The target is immunity protein 22 of a polymorphic toxin system from an unclassified Streptomyces: MGYYPSAWLAYGVQIPDTSSDQLEDALGTLDGQRGDQADHVGYLHAGRYDDEDSYLVTQATEAEIGSSVVVAPNRATAEQYADWDHNLAAAARALGMTDPIEPSWLLIAHVA

The starting binder is an antibody Fv: VH: QVQLQESGPGLVKPSETLSLTCTVSGFSISINSWHWVRQAPGKGLEWLGVILAGGNTRYNTPFTSRLTISVDTSKNQFSLKLSSVTAADTAVYYCARDYLRYFDHWGQGTLVTVSS VL: EIVLTQSPDFQSVTPKEKVTITCRASQSVKHYLHWYQQKPDQSPKLLIKHVKSLASGIPSRFSGSGSGTDFTLTINSLEAEDAATYYCQQGFIGPFTFGQGTKLEIK

Predicted structure:
């Protein structure tokens, strides 16, 4: 069974459709990301089955059917946001993106 | 910065309940999913189960009748209880944090010996 | 459950040589294939995530490759400190599973 119905709460940015191979290549070139390993950049493919969108993320929480995730006002410190924004910008540049990114908390509906 | 530390008795008698706690510091336990993994002496890693953000649990099939994973958000801790233990449950027990389906942080591990 | 089979189980290696360890999955795990290093009496440490992305602080002599069902961990110039057991792990479908491990020793 390969289905994982869920919702993601993630800090990051939606990017153009990008293959996992391209993402792995770009993220594999990153050196010296800021913060703890949990603050480093990853990616998600999420959305509709067979029509997923691509995202760069630093924090990602998966909520399954029948559960909830609390979204607290003090979810991260100013230092964490600065580290996350720095790391996300570096990842976007490694993918060849030239426009500034504006990361935010995203709620992503997902059906695998 | 993020640290996980297992604690609990190192010796448990057969038929009793193994009980361990993982204390998380530097990160809120309510954000991610948290796993227990064990390793019998000289053997490989065995995934036991997970407590997801939101509180749902998933257990590896052999353990569904004996394993309980719970969370105490006020103490930033999650726990493992394994009932009816035998010598086969002797292992180092690790807690671990899930990020994007990989384990980015592990506790130091605690050896639990099941012996009379 | 997805079975991960590593090869070899054990390898005795000479410093500065190239080492290759393989992990084969019983079905596709897409990019959800990760590698851990475990030294004696220590907890596992994340080495590579999502096939080829190095974890923080991991030297560039480590690399990963592969896709779908066949994956490879490479150490391009082995150092004495790399003597350890290496595990692959899949995070595509629960239950998460590990390979049986590959132990590297220095000659």

The site spans several target strands, their neighbouring loops and an acidic helix bearing Asp21, Glu24 and Asp25. At the start, the binder's CDR-H3 lies against the strands around target Gly42, Val57 and Thr58, while CDR-L2 faces the helix. Binder residues are marked heavy or light and numbered sequentially along each chain, not by an antibody scheme. All structures and outcomes here are computed, and none is confirmed by experiment.

Q: In CDR-L2, light Lys52 forms salt bridges with target Asp21 and Asp25, and light Ser53 grazes target Glu24. Does light Lys52→Arg/light Ser53→Ala strengthen the predicted hold?

A: Yes, predicted binding strengthens, and this becomes the working design. The pose shifts. Light Arg52 keeps both bridges and adds a hydrogen bond to the target Asp21 backbone, while light Ala53 rests against target Glu24. Arginine's several hydrogen-bond donors may suit this acidic helix, though either substitution could account for the gain.

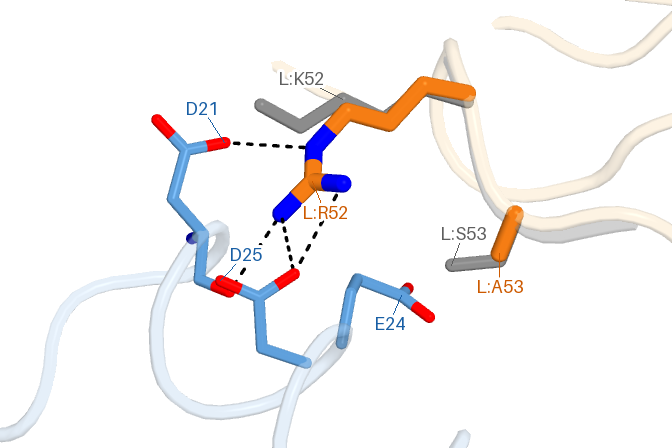
Light Lys52→Arg/light Ser53→Ala is overlaid near target Asp21, Glu24 and Asp25, with old side chains gray, new ones orange and target residues blue. Here and below, any dashes link polar atoms that lie close in one sampled model; the text counts only contacts that most of the models share.

Q: Heavy Asp104 in CDR-H3 has no lasting target contact, and light Ala53 touches target Glu24. If built, would heavy Asp104→Glu/light Ala53→Ser beat the working design?

A: Probably not; it is predicted to fall far short. No reliable pose emerges, so contacts cannot explain the loss. The starting design docks with light Ser53, which casts some suspicion on the heavy-chain change.

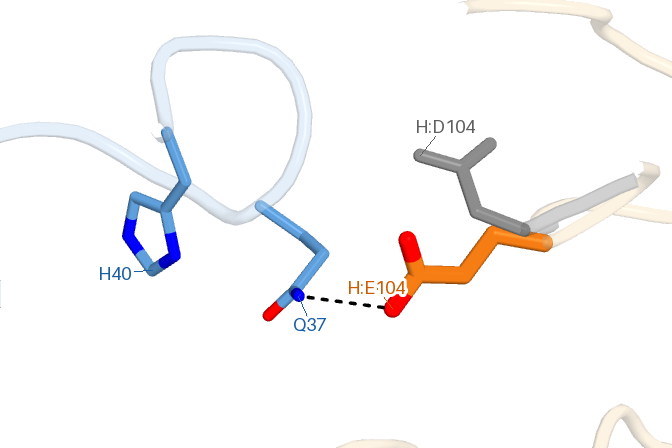
Heavy Asp104→Glu is shown with target Gln37 and His40.

Q: Heavy Arg97 in CDR-H3 brushes target Ala38, while light Ser56 in CDR-L2 has no steady partner. Would heavy Arg97→Val/light Ser56→His be expected to raise or lower binding?

A: Lower it, most likely. Heavy Val97 makes no lasting contact, and light His56 only skims target Asp31 and Gly32. Losing a positive charge near an acidic surface may matter, but these faint contacts explain little.

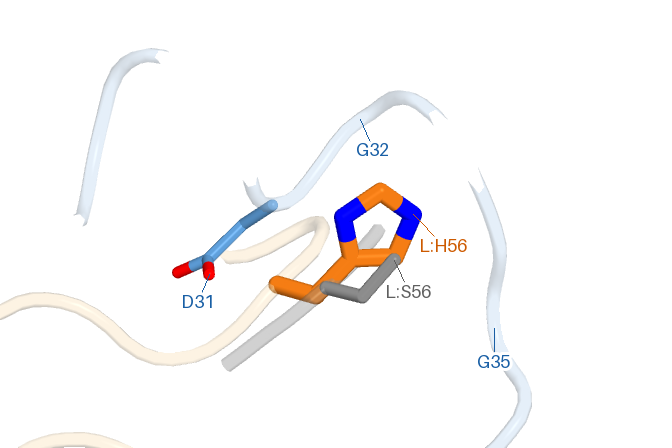
Light Ser56→His appears with target Asp31, Gly32 and Gly35.

Q: Heavy Ile31 in CDR-H1 leans on target Gln59, and heavy Leu100 in CDR-H3 on target Gly42 and Val57. Would heavy Ile31→Leu/heavy Leu100→Trp compromise the hold?

A: Yes, the predicted hold weakens. Heavy Leu31 reaches target Trp84, and heavy Trp100 spreads over target Val41, Gly42 and Val57 through Ala60. However, heavy Tyr99 loses its hydrogen bond to the target Thr58 backbone, suggesting that the bulky indole displaces its neighbour.

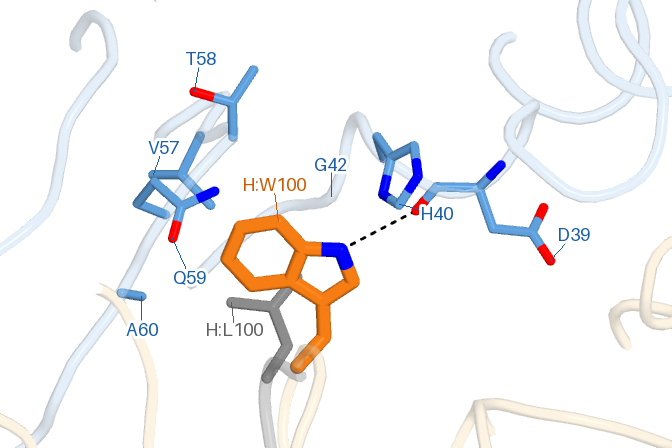
Heavy Leu100→Trp is drawn among target Gly42, Val57, Thr58 and Gln59.

Q: Heavy Ser30 in CDR-H1 grazes target Arg75, and heavy Tyr99 in CDR-H3 hydrogen-bonds to the backbone of target His40, Gly42 and Thr58. Is heavy Ser30→Arg/heavy Tyr99→Asp deleterious?

A: Yes, predicted binding falls steeply, with no dependable pose. Aspartate is probably too short to replace tyrosine's bonds, and the new arginine may also repel target Arg75.

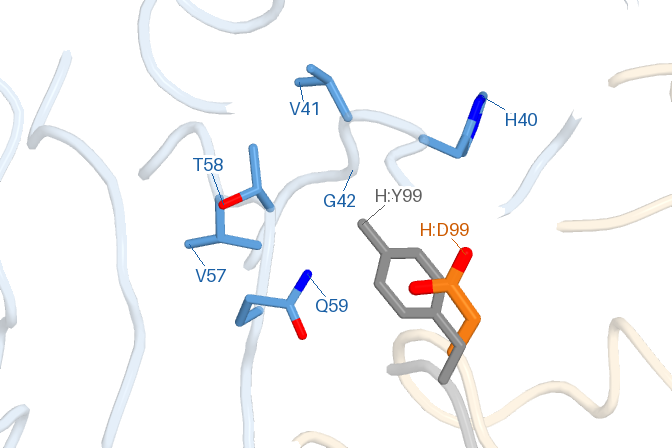
Heavy Tyr99→Asp is shown with target His40, Gly42 and Thr58.

Q: Heavy Gly54 in CDR-H2 just reaches target Val70, and light Lys30 in CDR-L1 forms a salt bridge with target Glu52. Does heavy Gly54→Val/light Lys30→His strengthen binding?

A: No, modelled binding gets weaker. Heavy Val54 settles against target Val70, but light His30 loses the bridge. Histidine is shorter and mostly uncharged, and the added hydrophobic contact apparently fails to compensate.

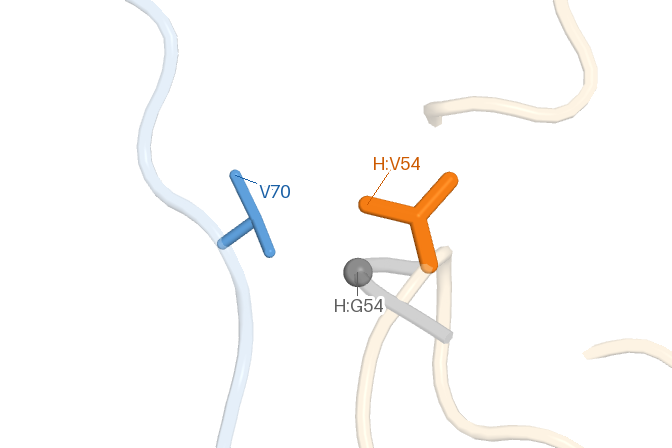
Heavy Gly54→Val appears beside target Val70.

Q: Heavy Ile31 touches target Gln59, and light Arg52 bridges target Asp21 and Asp25. Assuming heavy Ile31→Leu/light Arg52→Lys were built, would it outdo the working design?

A: Probably not; it is expected to fall short. Heavy Leu31 meets target Arg75 and Trp84. Light Lys52 still pairs with target Asp21 but loses the backbone hydrogen bond and the bridge to target Asp25, suggesting that arginine offers this helix more than charge alone.

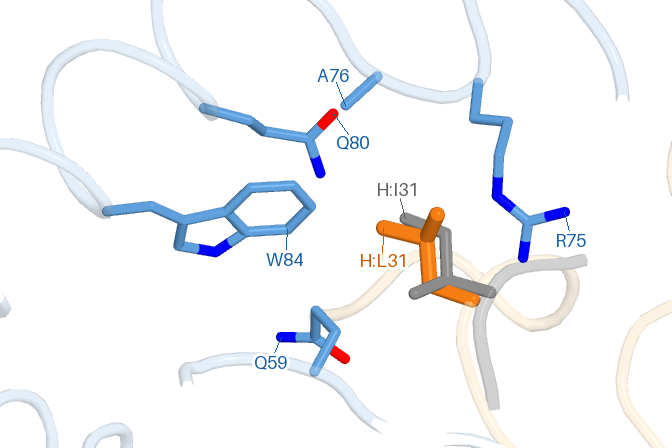
Heavy Ile31→Leu is drawn with target Gln59, Arg75 and Trp84.

Q: Light Lys30 pairs with target Glu52, and light Ala53 sits against target Glu24. Relative to the working design, would light Lys30→Tyr/light Ala53→Tyr raise or lower predicted binding?

A: Lower it, by a wide margin, and the binder cannot be placed with confidence. Tyrosine lacks the charge for the salt bridge, and a large ring replacing alanine may crowd the target helix.

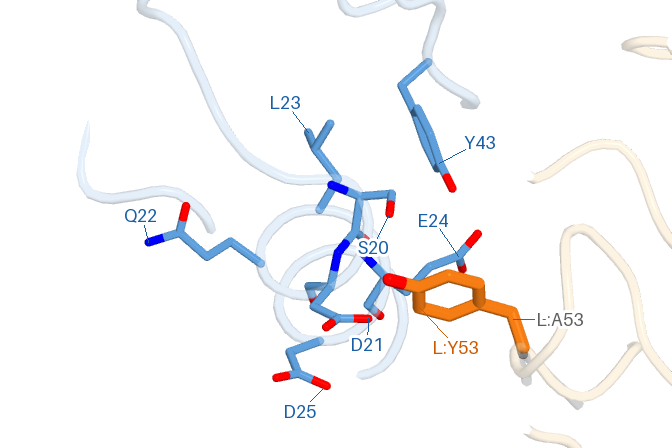
Light Ala53→Tyr is overlaid near target Asp21, Glu24, Asp25 and Tyr43.

Q: Light Lys30 bridges to target Glu52, and light Phe92 in CDR-L3 rests on target Ala112. Would light Lys30→Arg/light Phe92→Tyr compromise the hold?

A: Unlikely; the predicted hold stays about the same. Both contacts survive, presumably because the positive charge and the aromatic ring are conserved. Neither substitution is carried forward.

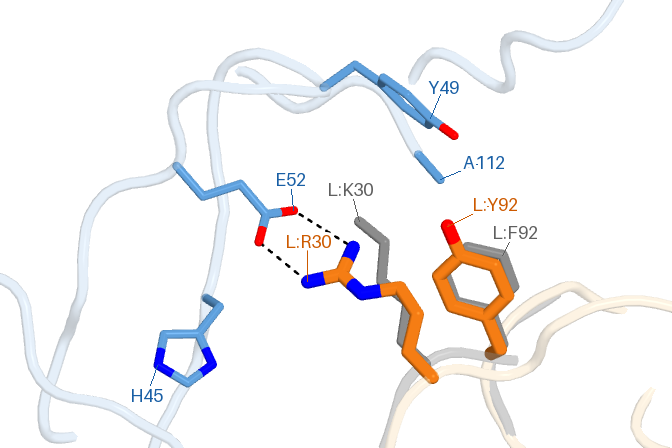
Light Lys30→Arg/light Phe92→Tyr is shown with target Glu52 and Ala112.

Q: Heavy Tyr99 bonds to the target backbone at His40, Gly42 and Thr58, and light Lys30 pairs with target Glu52. Is heavy Tyr99→His/light Lys30→His deleterious?

A: Yes, severely so in the prediction, which yields no trustworthy pose. Light His30 accompanies a smaller loss in an earlier round, so heavy His99 plausibly adds damage: though aromatic, it lacks the reach of tyrosine's hydroxyl.

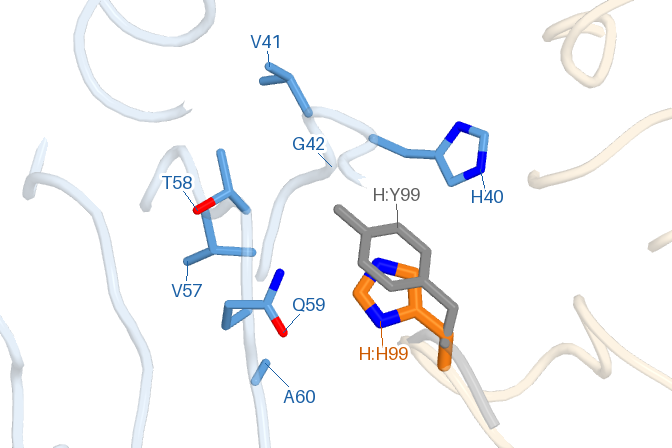
Heavy Tyr99→His appears with target His40, Gly42 and Thr58.

Q: Heavy Asn56 in CDR-H2 touches target Ser67 and hydrogen-bonds to target Ser68, while light His50 in CDR-L2 hydrogen-bonds to target Glu24 and Tyr43. Does heavy Asn56→Ser/light His50→Phe strengthen binding?

A: No, computed binding gets much weaker, and the pose is unresolved. Phenylalanine cannot make histidine's hydrogen bonds, and serine may be too short to reach the target loop. Either could be responsible.

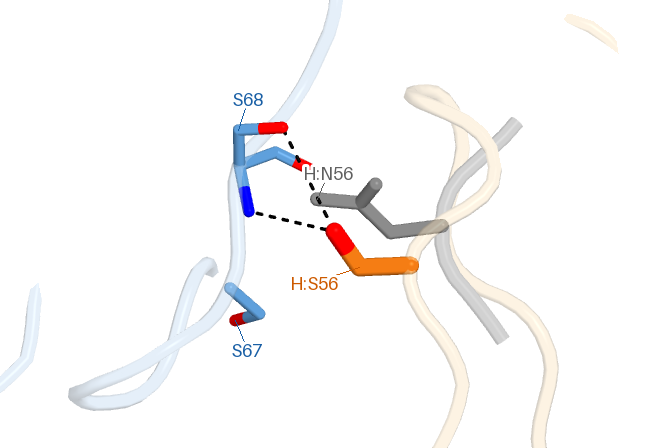
Heavy Asn56→Ser is drawn beside target Ser67 and Ser68.

Q: In CDR-H1, heavy Phe27 lies against target Ala38 and heavy Ile31 against target Gln59. If built, would heavy Phe27→Tyr/heavy Ile31→Leu beat the working design?

A: Most likely, yes; predicted binding improves, and both substitutions are kept. Heavy Tyr27 hydrogen-bonds to target Gln59, while heavy Leu31 nestles against target Ala76 and Trp84. The same leucine appears in two losing rounds, so its companions seem to matter. Here the new hydroxyl may take over the glutamine that leucine leaves.

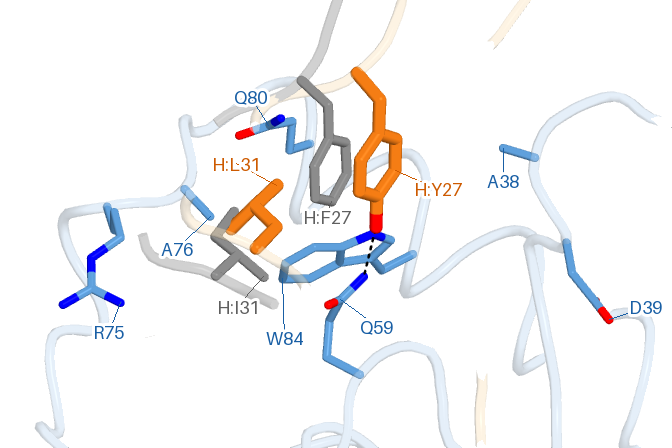
Heavy Phe27→Tyr/heavy Ile31→Leu is shown with target Ala38, Gln59, Ala76 and Trp84.

Q: Heavy Tyr27 now bonds to target Gln59, and heavy Leu31 touches target Ala76 and Trp84. Would heavy Tyr27→Phe/heavy Leu31→Glu be expected to raise or lower binding?

A: Lower it sharply, most likely. Heavy Phe27 returns to target Ala38, and heavy Glu31 gains a salt bridge with target Arg75 and a backbone hydrogen bond to target Thr61. The pose shifts, however, breaking the bonds from heavy Asn56 and heavy Tyr99 to the backbone of target Ser68 and Gly42, respectively. The new charge pair may pull the binder out of a better fit.

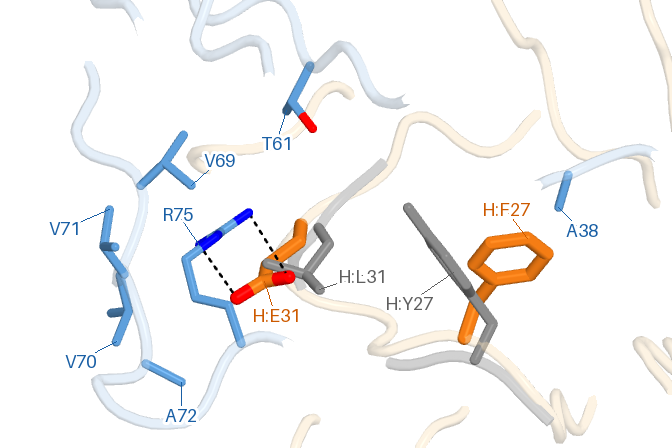
Heavy Tyr27→Phe/heavy Leu31→Glu is overlaid near target Ala38, Thr61 and Arg75.

Q: Heavy Leu31 contacts target Ala76 and Trp84, and heavy Arg58 in CDR-H2 forms a salt bridge with target Glu64. Would heavy Leu31→Val/heavy Arg58→Gln compromise the hold?

A: Yes, the predicted hold is far weaker, with no credible pose. Neutral glutamine cannot keep the salt bridge, and valine has less reach than leucine, so both may contribute.

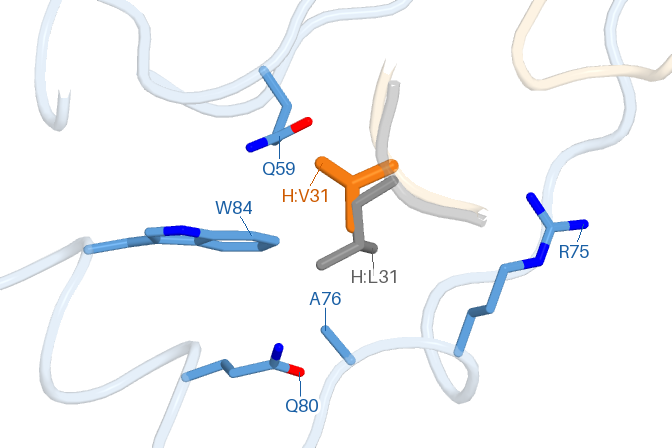
Heavy Leu31→Val is overlaid near target Gln59, Ala76 and Trp84.

Q: Heavy Leu52 in CDR-H2 rests on target Thr61, and light Lys49 in the framework forms salt bridges with target Glu24 and Asp39. Is heavy Leu52→Phe/light Lys49→Arg deleterious?

A: No; it is predicted to be advantageous, and both substitutions join the working design. Heavy Phe52 lies against target Glu64, while light Arg49 gives up both bridges and merely grazes target Glu24. The pose shifts: heavy Tyr27 moves its hydrogen bond to target Asp39, and the heavy Leu31 backbone bonds to target Gln59. The bonds to the backbone of target Ser68 and Gly42 are lost here too, so their loss need not be decisive. Better seating of CDR-H1 may explain the gain, but neither substitution can be credited alone.

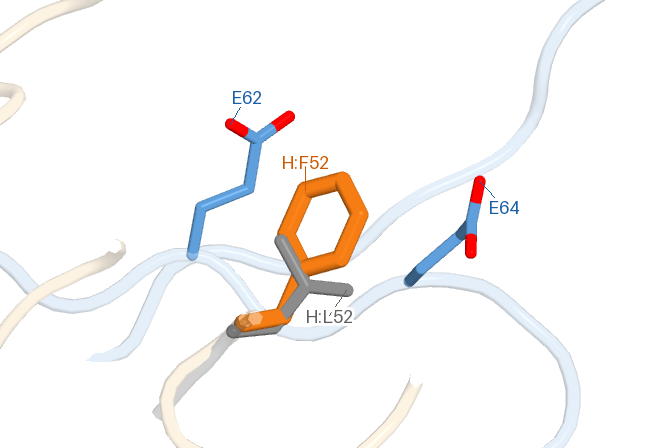
Heavy Leu52→Phe is overlaid near target Glu62 and Glu64.

Q: The heavy Leu31 backbone bonds to target Gln59 and Thr61, and heavy Tyr99 bonds to the backbone of target His40 and Thr58. Does heavy Leu31→Lys/heavy Tyr99→Val strengthen binding?

A: No, modelled binding gets far weaker. The binder adopts a different pose, with heavy Lys31 bridging to target Glu52 and heavy Val99 against target Trp8 and Ala60. Valine's side chain cannot hydrogen-bond, which probably removes an anchor for the earlier pose.

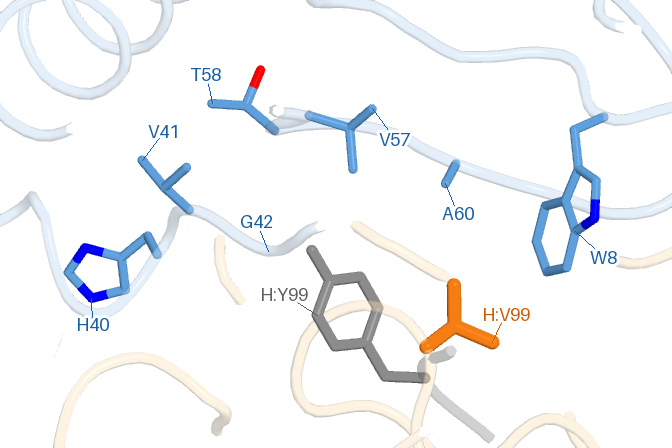
Heavy Tyr99→Val appears with target Trp8, His40, Thr58 and Ala60.

Q: Heavy Arg97 now hydrogen-bonds to the target backbone at Ala38, as heavy Tyr99 does at target His40 and Thr58. Assuming heavy Arg97→Met/heavy Tyr99→Gln were built, would it beat the working design?

A: Probably not; it is predicted to fall far short. Heavy Met97 has no steady partner, and heavy Gln99 only brushes target Gln37 and Ala38. Hydrogen bonds appear from the light chain to the backbone of target His45 and Tyr49, but apparently cannot replace the grip of CDR-H3.

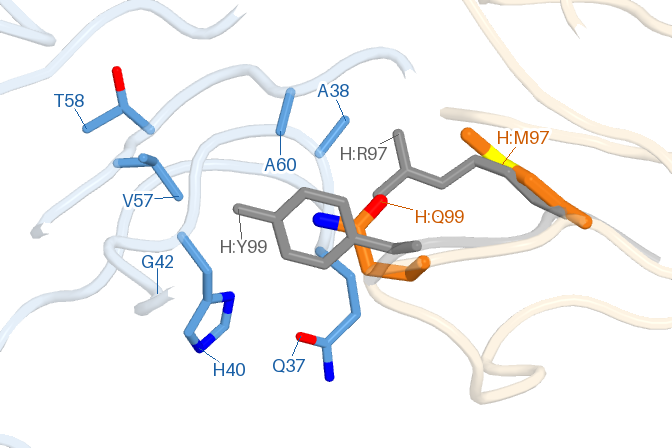
Heavy Arg97→Met/heavy Tyr99→Gln is drawn with target Gln37, Ala38, His40 and Thr58.

The best design overall is: VH: QVQLQESGPGLVKPSETLSLTCTVSGYSISLNSWHWVRQAPGKGLEWLGVIFAGGNTRYNTPFTSRLTISVDTSKNQFSLKLSSVTAADTAVYYCARDYLRYFDHWGQGTLVTVSS VL: EIVLTQSPDFQSVTPKEKVTITCRASQSVKHYLHWYQQKPDQSPKLLIRHVRALASGIPSRFSGSGSGTDFTLTINSLEAEDAATYYCQQGFIGPFTFGQGTKLEIK

It carries heavy Phe27→Tyr/heavy Ile31→Leu/heavy Leu52→Phe and light Lys49→Arg/light Lys52→Arg/light Ser53→Ala. It is predicted to bind far better than the start, with moderate confidence in the modelled interface.

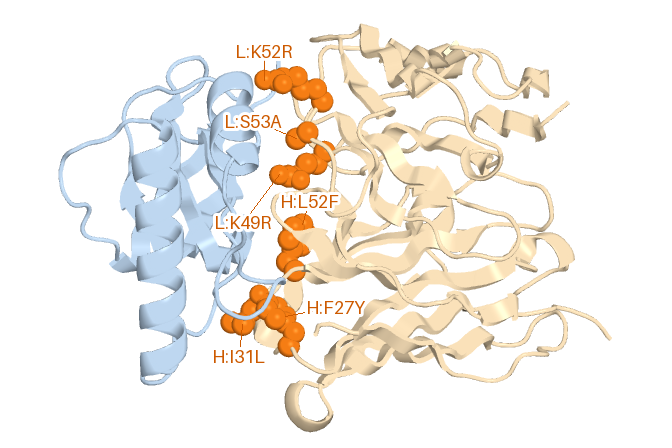
The final complex shows the target in pale blue and the binder in pale orange, with side chains that differ from the start as orange spheres.

At the centre of the site, the predictions favor heavy Tyr99 bonding to the target backbone; every variant replacing it fares far worse, though each also carries a second substitution. Beside it, they favor heavy Arg97 reaching target Ala38 and a medium-sized hydrophobic residue, heavy Leu100, against target Trp8, Leu44 and Val57. Heavy Tyr27, heavy Leu31 and heavy Phe52 supply further packing, the first two with hydrogen bonds as well.

Around that centre, the predictions favor positive side chains facing the target's acids: light Arg52 at target Asp21 and Asp25, lysine or arginine at light position 30 for target Glu52, heavy Arg58 at target Glu64, and the untested heavy Arg101 at target Glu62. Near target Glu24, they favor hydrogen-bonding light His50 and small light Ala53. As far as paired substitutions can show, they argue against neutralizing light Lys30 or heavy Arg58, charging heavy position 31, or placing large rings at heavy position 100 or light position 53.